The target is a putative TrmH family tRNA/rRNA methyltransferase from Eubacteriales.

Target sequence: MVLTQISETGKHQGVIAYMAAYAYARVEDMLALAKEKGEDPFLILLDNIEDPHNLGAIIRTANLAGAHGVIIPKRRAVGLTATVAKTSAGALYYTPVAKVTNLVRTMEELKKEGLWFVCADMEGQEMYSLNLTGPIGLVIGSEGEGVGRLVKEKCDLIAGIPMKGQIDSLNASVAAGVLAYEVVRQKSCVKK

Starting binder: QSLRSVRRQIRATASNIESIAARMAEVMKELKKAKKKGKGSKKGKKKIRLYLRQLMWLMYFLIRQLIELARLQREARRLASQ

All structures and binding effects described here are computed predictions, not measurements.

We begin with Met56→Asp and Arg64→Ala, at binder positions that make no consistent contact with the target. The pair leaves an equally good predicted binder. Neither new residue engages the target, though binder Arg53 gains a salt bridge to target Asp40. The starting design remains our reference, the best so far.

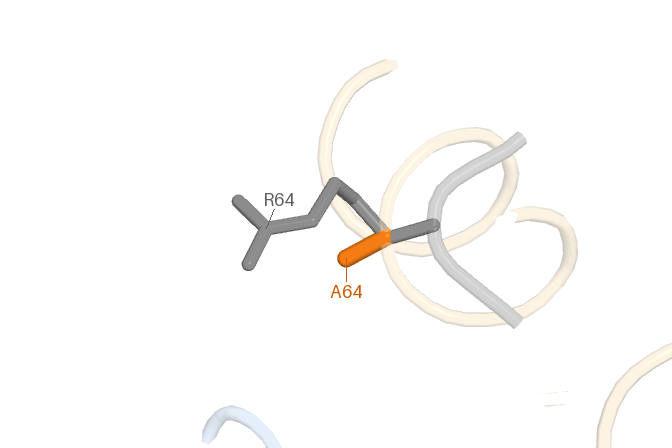
Arg64→Ala, with no target residue near enough to draw; close-ups show old side chains gray, new ones orange and target residues blue. These views use one predicted model apiece and draw its polar contacts as dashes; a bond that most other predictions lack is treated as absent in the text.

Next come Ser19→Lys, Phe61→Trp, Gln65→Lys and Glu68→Arg. Ser19 grazes target Asp156, Phe61 rests on target Asn131, Gln65 hydrogen-bonds to target Gln125, and Glu68 brushes target Gln125 and Ser129. Against the reference, predicted binding is far weaker. No reliable placement emerges, so we cannot single out a cause, and we discard all four.

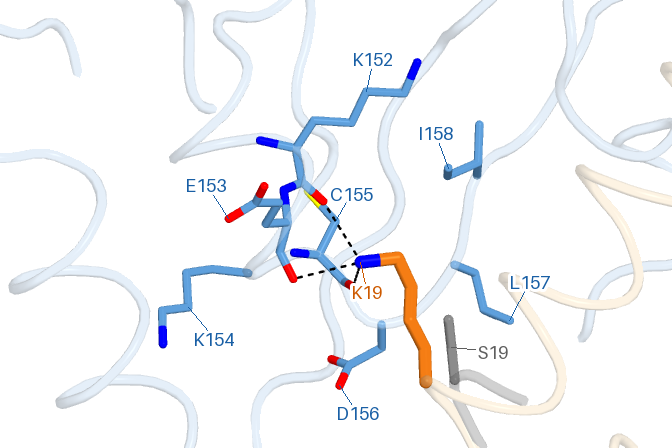
Ser19→Lys beside target residues Lys152 through Ile158.

Now take Val6→Thr, away from the interface, and Phe61→Met, replacing the ring against target Asn131. In the model, these seem to help binding. Thr6 makes no contact, while Met61 lies against target Trp116 and Leu157, a hydrophobic patch that plausibly suits its flexible chain. Both mutations enter the reference.

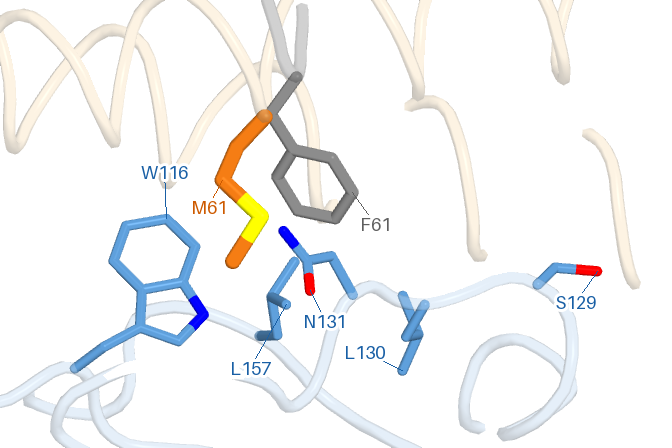
Phe61→Met with target Trp116, Asn131 and Leu157.

The next step combines Ala12→Gly, Ile20→Lys, Met61→Arg and Gln65→Trp. On the target, Ala12 touches Gly124 and Gln125, Ile20 touches Leu157, Met61 covers Trp116 and Leu157, and Gln65 hydrogen-bonds to Gln125 and the Ser129 backbone. For this variant, predicted affinity declines sharply. No dependable complex results, perhaps because two charges now face the hydrophobic patch. The reference stands.

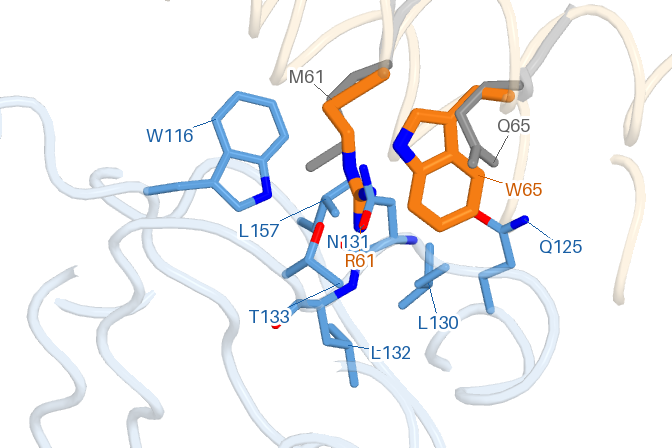
Met61→Arg and Gln65→Trp laid onto the earlier pose, near target Trp116, Gln125 and Leu157.

Consider Ser19→Asp and Arg64→Trp, where the serine lies against target Asp156 and the arginine skims target Asn131. Given these, the model expects greatly diminished binding. Trp64 hydrogen-bonds to the target's Ser129 backbone, but Asp19 sits against Asp156, and the two carboxylates probably repel. Neither is kept.

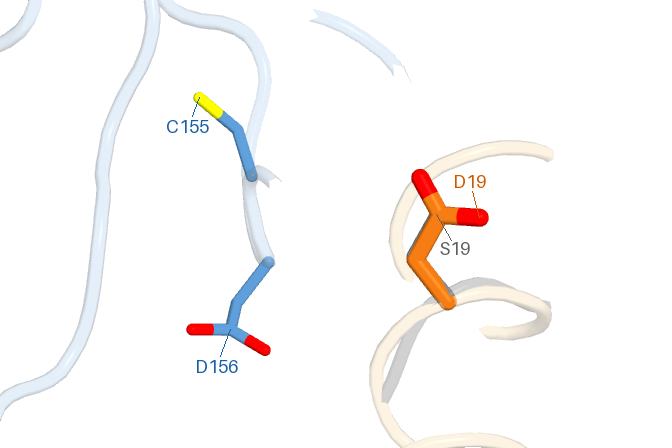
Ser19→Asp beside target Cys155 and Asp156.

Leu50→Asp changes a residue grazing target Lys112 and Glu113, while Met61→Phe restores the original ring over target Trp116 and Leu157. Together they leave a weaker predicted binder. Asp50 loses contact. Phe61 also reaches target Leu130 and Asn131, but binder Gln65 loses its backbone hydrogen bond. This fits a preference for methionine without isolating it, and we keep the reference.

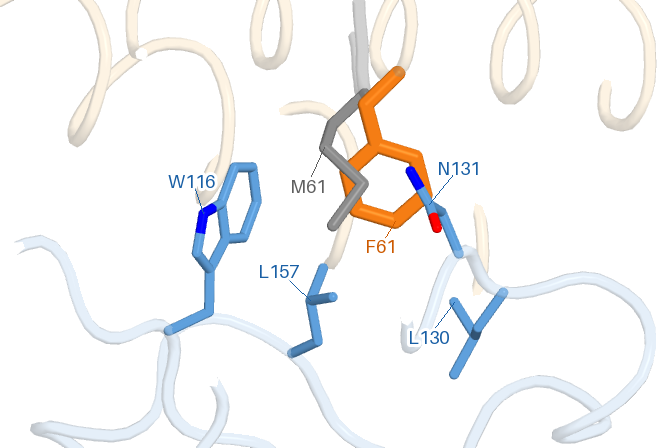
Met61→Phe with target Trp116, Leu130, Asn131 and Leu157.

Now try Asn16→Leu and Ile20→Arg. Both original residues touch target Leu157, and Asn16 also hydrogen-bonds to target Gln125 and the Ile158 backbone. Compared with the reference, modelled binding is far weaker. The binder finds no convincing position. Leucine cannot make the amide's hydrogen bonds, and arginine brings charge to a hydrophobic surface; either could be responsible. Both are dropped.

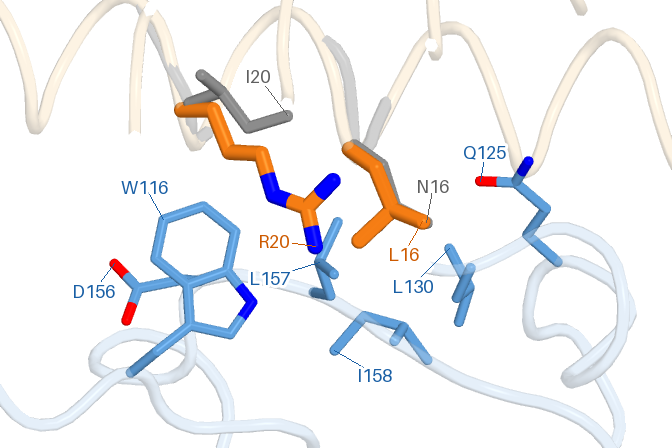
Asn16→Leu and Ile20→Arg laid onto the earlier pose, near target Gln125, Leu157 and Ile158.

Met61→Tyr and Arg64→Gln replace the methionine on target Trp116 and Leu157 and the arginine skimming target Asn131. The pair seems to hurt predicted binding. Gln64 still only skims. Tyr61 keeps Trp116, touches Asn131 and hydrogen-bonds to the target's Thr133 backbone, but leaves Leu157, apparently a poor trade. The reference is unchanged.

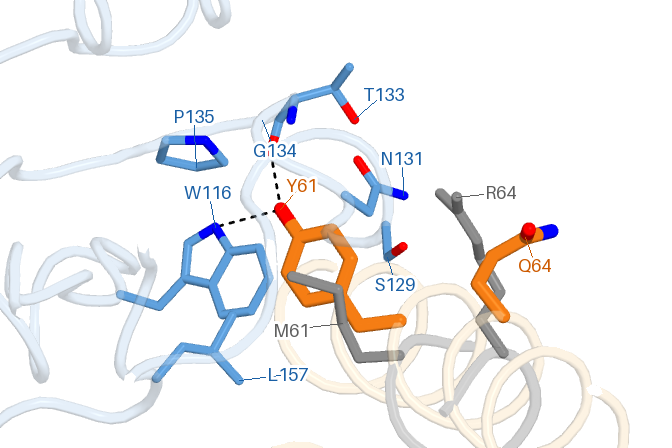
Met61→Tyr and Arg64→Gln near target Trp116, Asn131, Thr133 and Leu157.

We turn to Ser2→Thr, Ser15→Arg, Ile20→Val and Tyr60→Arg. Neither serine contacts the target, Ile20 rests on target Leu157, and Tyr60 grazes target Asn131. For this variant, predicted affinity improves. Arg15 reaches target Ile158, and binder Ser19 gains a hydrogen bond to the target's Asp156 backbone. Val20 touches only lightly, Thr2 and Arg60 not at all. Closer engagement of this stretch of the target may explain the gain. All four join the reference.

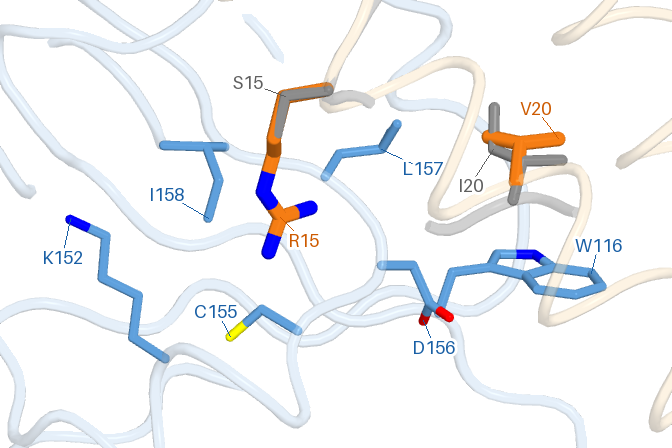
Ser15→Arg and Ile20→Val near target Asp156, Leu157 and Ile158.

Next are Ala12→Asp, against target Gly124 and Gln125, and Arg64→Glu, at the edge of target Ser129 and Asn131. With these, the model expects diminished binding. Glu64 hydrogen-bonds to Asn131 and Asp12 keeps alanine's neighbors, but binder Gln9 loses its hydrogen bond to the Gly124 backbone. A carboxylate may be unwelcome so near target Glu123. We keep neither.

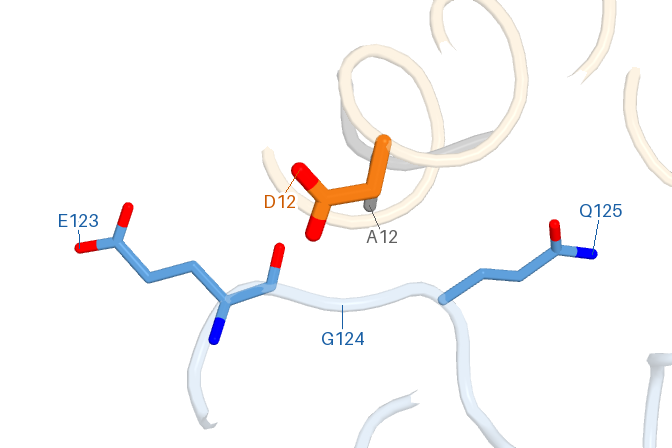
Ala12→Asp beside target Glu123, Gly124 and Gln125.

Trp57→Thr replaces a ring lying on target Trp116 and Asn131, and Gln65→Pro replaces a hydrogen-bond partner of target Gln125. The result is a weaker predicted binder. Thr57 retains only Trp116, and Pro65 loses the hydrogen bond. Proline also tends to disrupt helices, which may add to the cost. The reference holds.

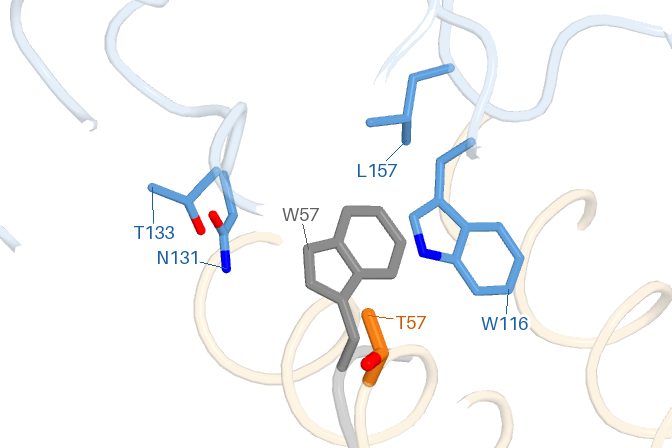
Trp57→Thr with target Trp116, Asn131, Thr133 and Leu157.

Now combine Ala12→Arg, Arg23→Thr, Leu58→Asn and Gln65→Asn. On the target, Ala12 touches Gly124 and Gln125, Leu58 touches Trp116, and Gln65 hydrogen-bonds to Gln125. Arg23 lies against target Lys111 and Trp116, hydrogen-bonds to the Leu115 backbone and forms a salt bridge with Asp156. Relative to the reference, predicted binding is far weaker. No credible arrangement appears. Crowding at 12 and a lost salt bridge are both plausible causes, and the set is discarded.

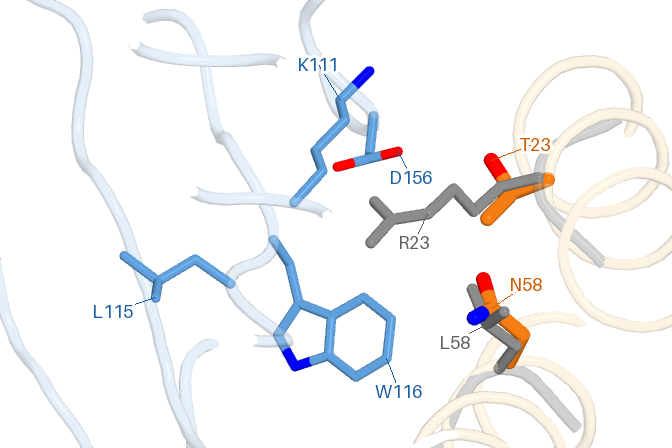
Arg23→Thr and Leu58→Asn laid onto the earlier pose, near target Lys111, Leu115, Trp116 and Asp156.

Take Ala12→Val, against target Gly124 and Gln125, with Leu58→Gly, against target Trp116. These seem to help predicted binding greatly. Val12 keeps alanine's contacts and adds target Ile158. Gly58 hardly reaches Trp116, but binder Val20 now settles onto it and onto target Leu157. Valine may fill a small gap while glycine lets the helices sit closer, though we cannot divide the credit. Both enter the reference.

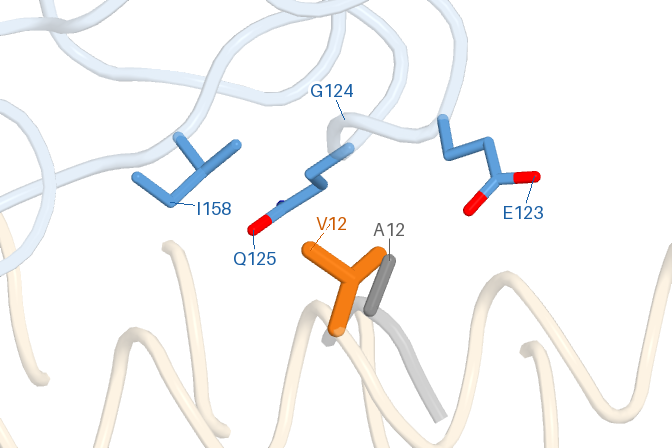
Ala12→Val with target Glu123, Gly124, Gln125 and Ile158.

Next come Arg15→Lys and Arg23→His. Arg15 now hydrogen-bonds to the target backbone at Cys155 and Asp156 and rests on Ile158; Arg23 bonds to it at Lys111 and Leu115 and pairs with Asp156. For this variant, predicted affinity declines. Lys15 loses contact, while His23 hydrogen-bonds to Asp156 but gives up the salt bridge and backbone bonds. Arginine's reach and multiple donors probably matter more than charge alone. Both arginines stay.

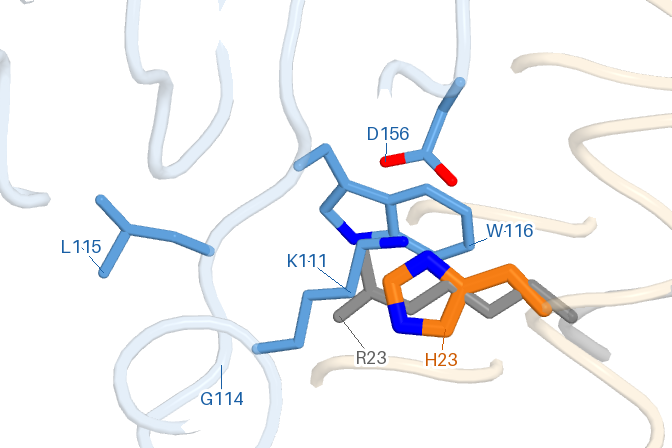
Arg23→His with target Lys111, Leu115, Trp116 and Asp156.

Consider Gln54→Glu, against target Gly114, and Arg60→Leu, which changes a residue brushing target Asn131. Given these, the model expects essentially unaltered binding. Glu54 shifts to target Trp116 and Leu60 remains marginal, suggesting some tolerance at both positions. The reference is retained.

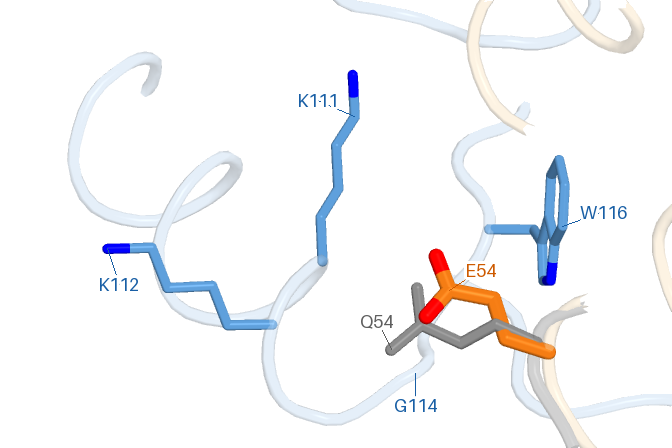
Gln54→Glu near target Lys111, Gly114 and Trp116.

Now take Val20→Ala, Gln54→Arg, Arg60→Leu and Glu68→Trp. On the target, Val20 touches Trp116 and Leu157, Gln54 touches Gly114, Arg60 brushes Asn131, and Glu68 touches Ser129. The four leave a weaker predicted binder. Arg54 hydrogen-bonds to the target's Glu113 backbone and Trp68 to Ser129, while Leu60 makes no contact. Ala20 no longer reaches Leu157, a loss that may outweigh the new bonds. None is kept.

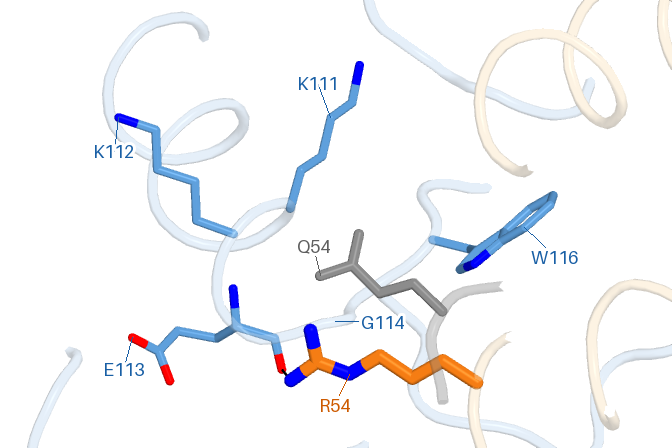
Gln54→Arg near target Lys111, Glu113, Gly114 and Trp116.

The best design overall therefore carries Ser2→Thr, Val6→Thr, Ala12→Val, Ser15→Arg, Ile20→Val, Leu58→Gly, Tyr60→Arg and Phe61→Met. It is predicted to bind far better than the start, with a confidently modelled interface.

Final binder: QTLRSTRRQIRVTARNIESVAARMAEVMKELKKAKKKGKGSKKGKKKIRLYLRQLMWGMRMLIRQLIELARLQREARRLASQ

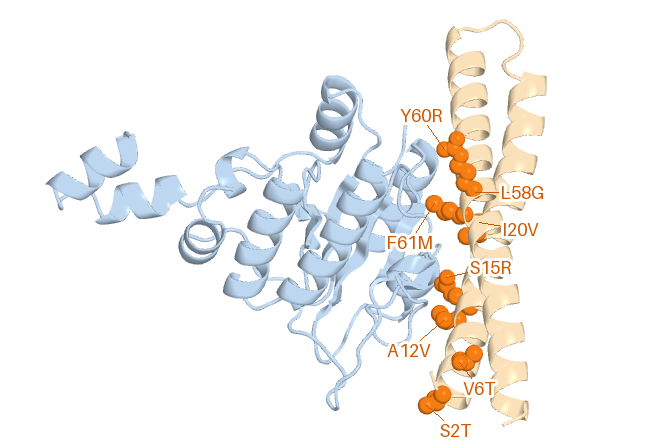
The final complex, target pale blue and binder pale orange, with side chains that differ from the start as orange spheres.

What does this target want? The predictions favor hydrophobic cover for its Trp116, Leu157 and Ile158: valine at binder positions 12 and 20, tryptophan at 57 and methionine at 61, with glycine at 58 accompanying the largest gain. Around that core they favor polar side chains that reach the target's backbone, namely Gln9, Arg15, Asn16, Ser19 and Arg23. Binder Arg23 also pairs with target Asp156, and binder Asn16 and Gln65 hydrogen-bond to target Gln125.

The predictions disfavor charge at binder positions 12, 20 and 61, an acid at 19, aromatic rings at 61, and replacing Arg15, Asn16, Arg23 or Gln65. Since the mutations came in groups, each of these preferences is an inference.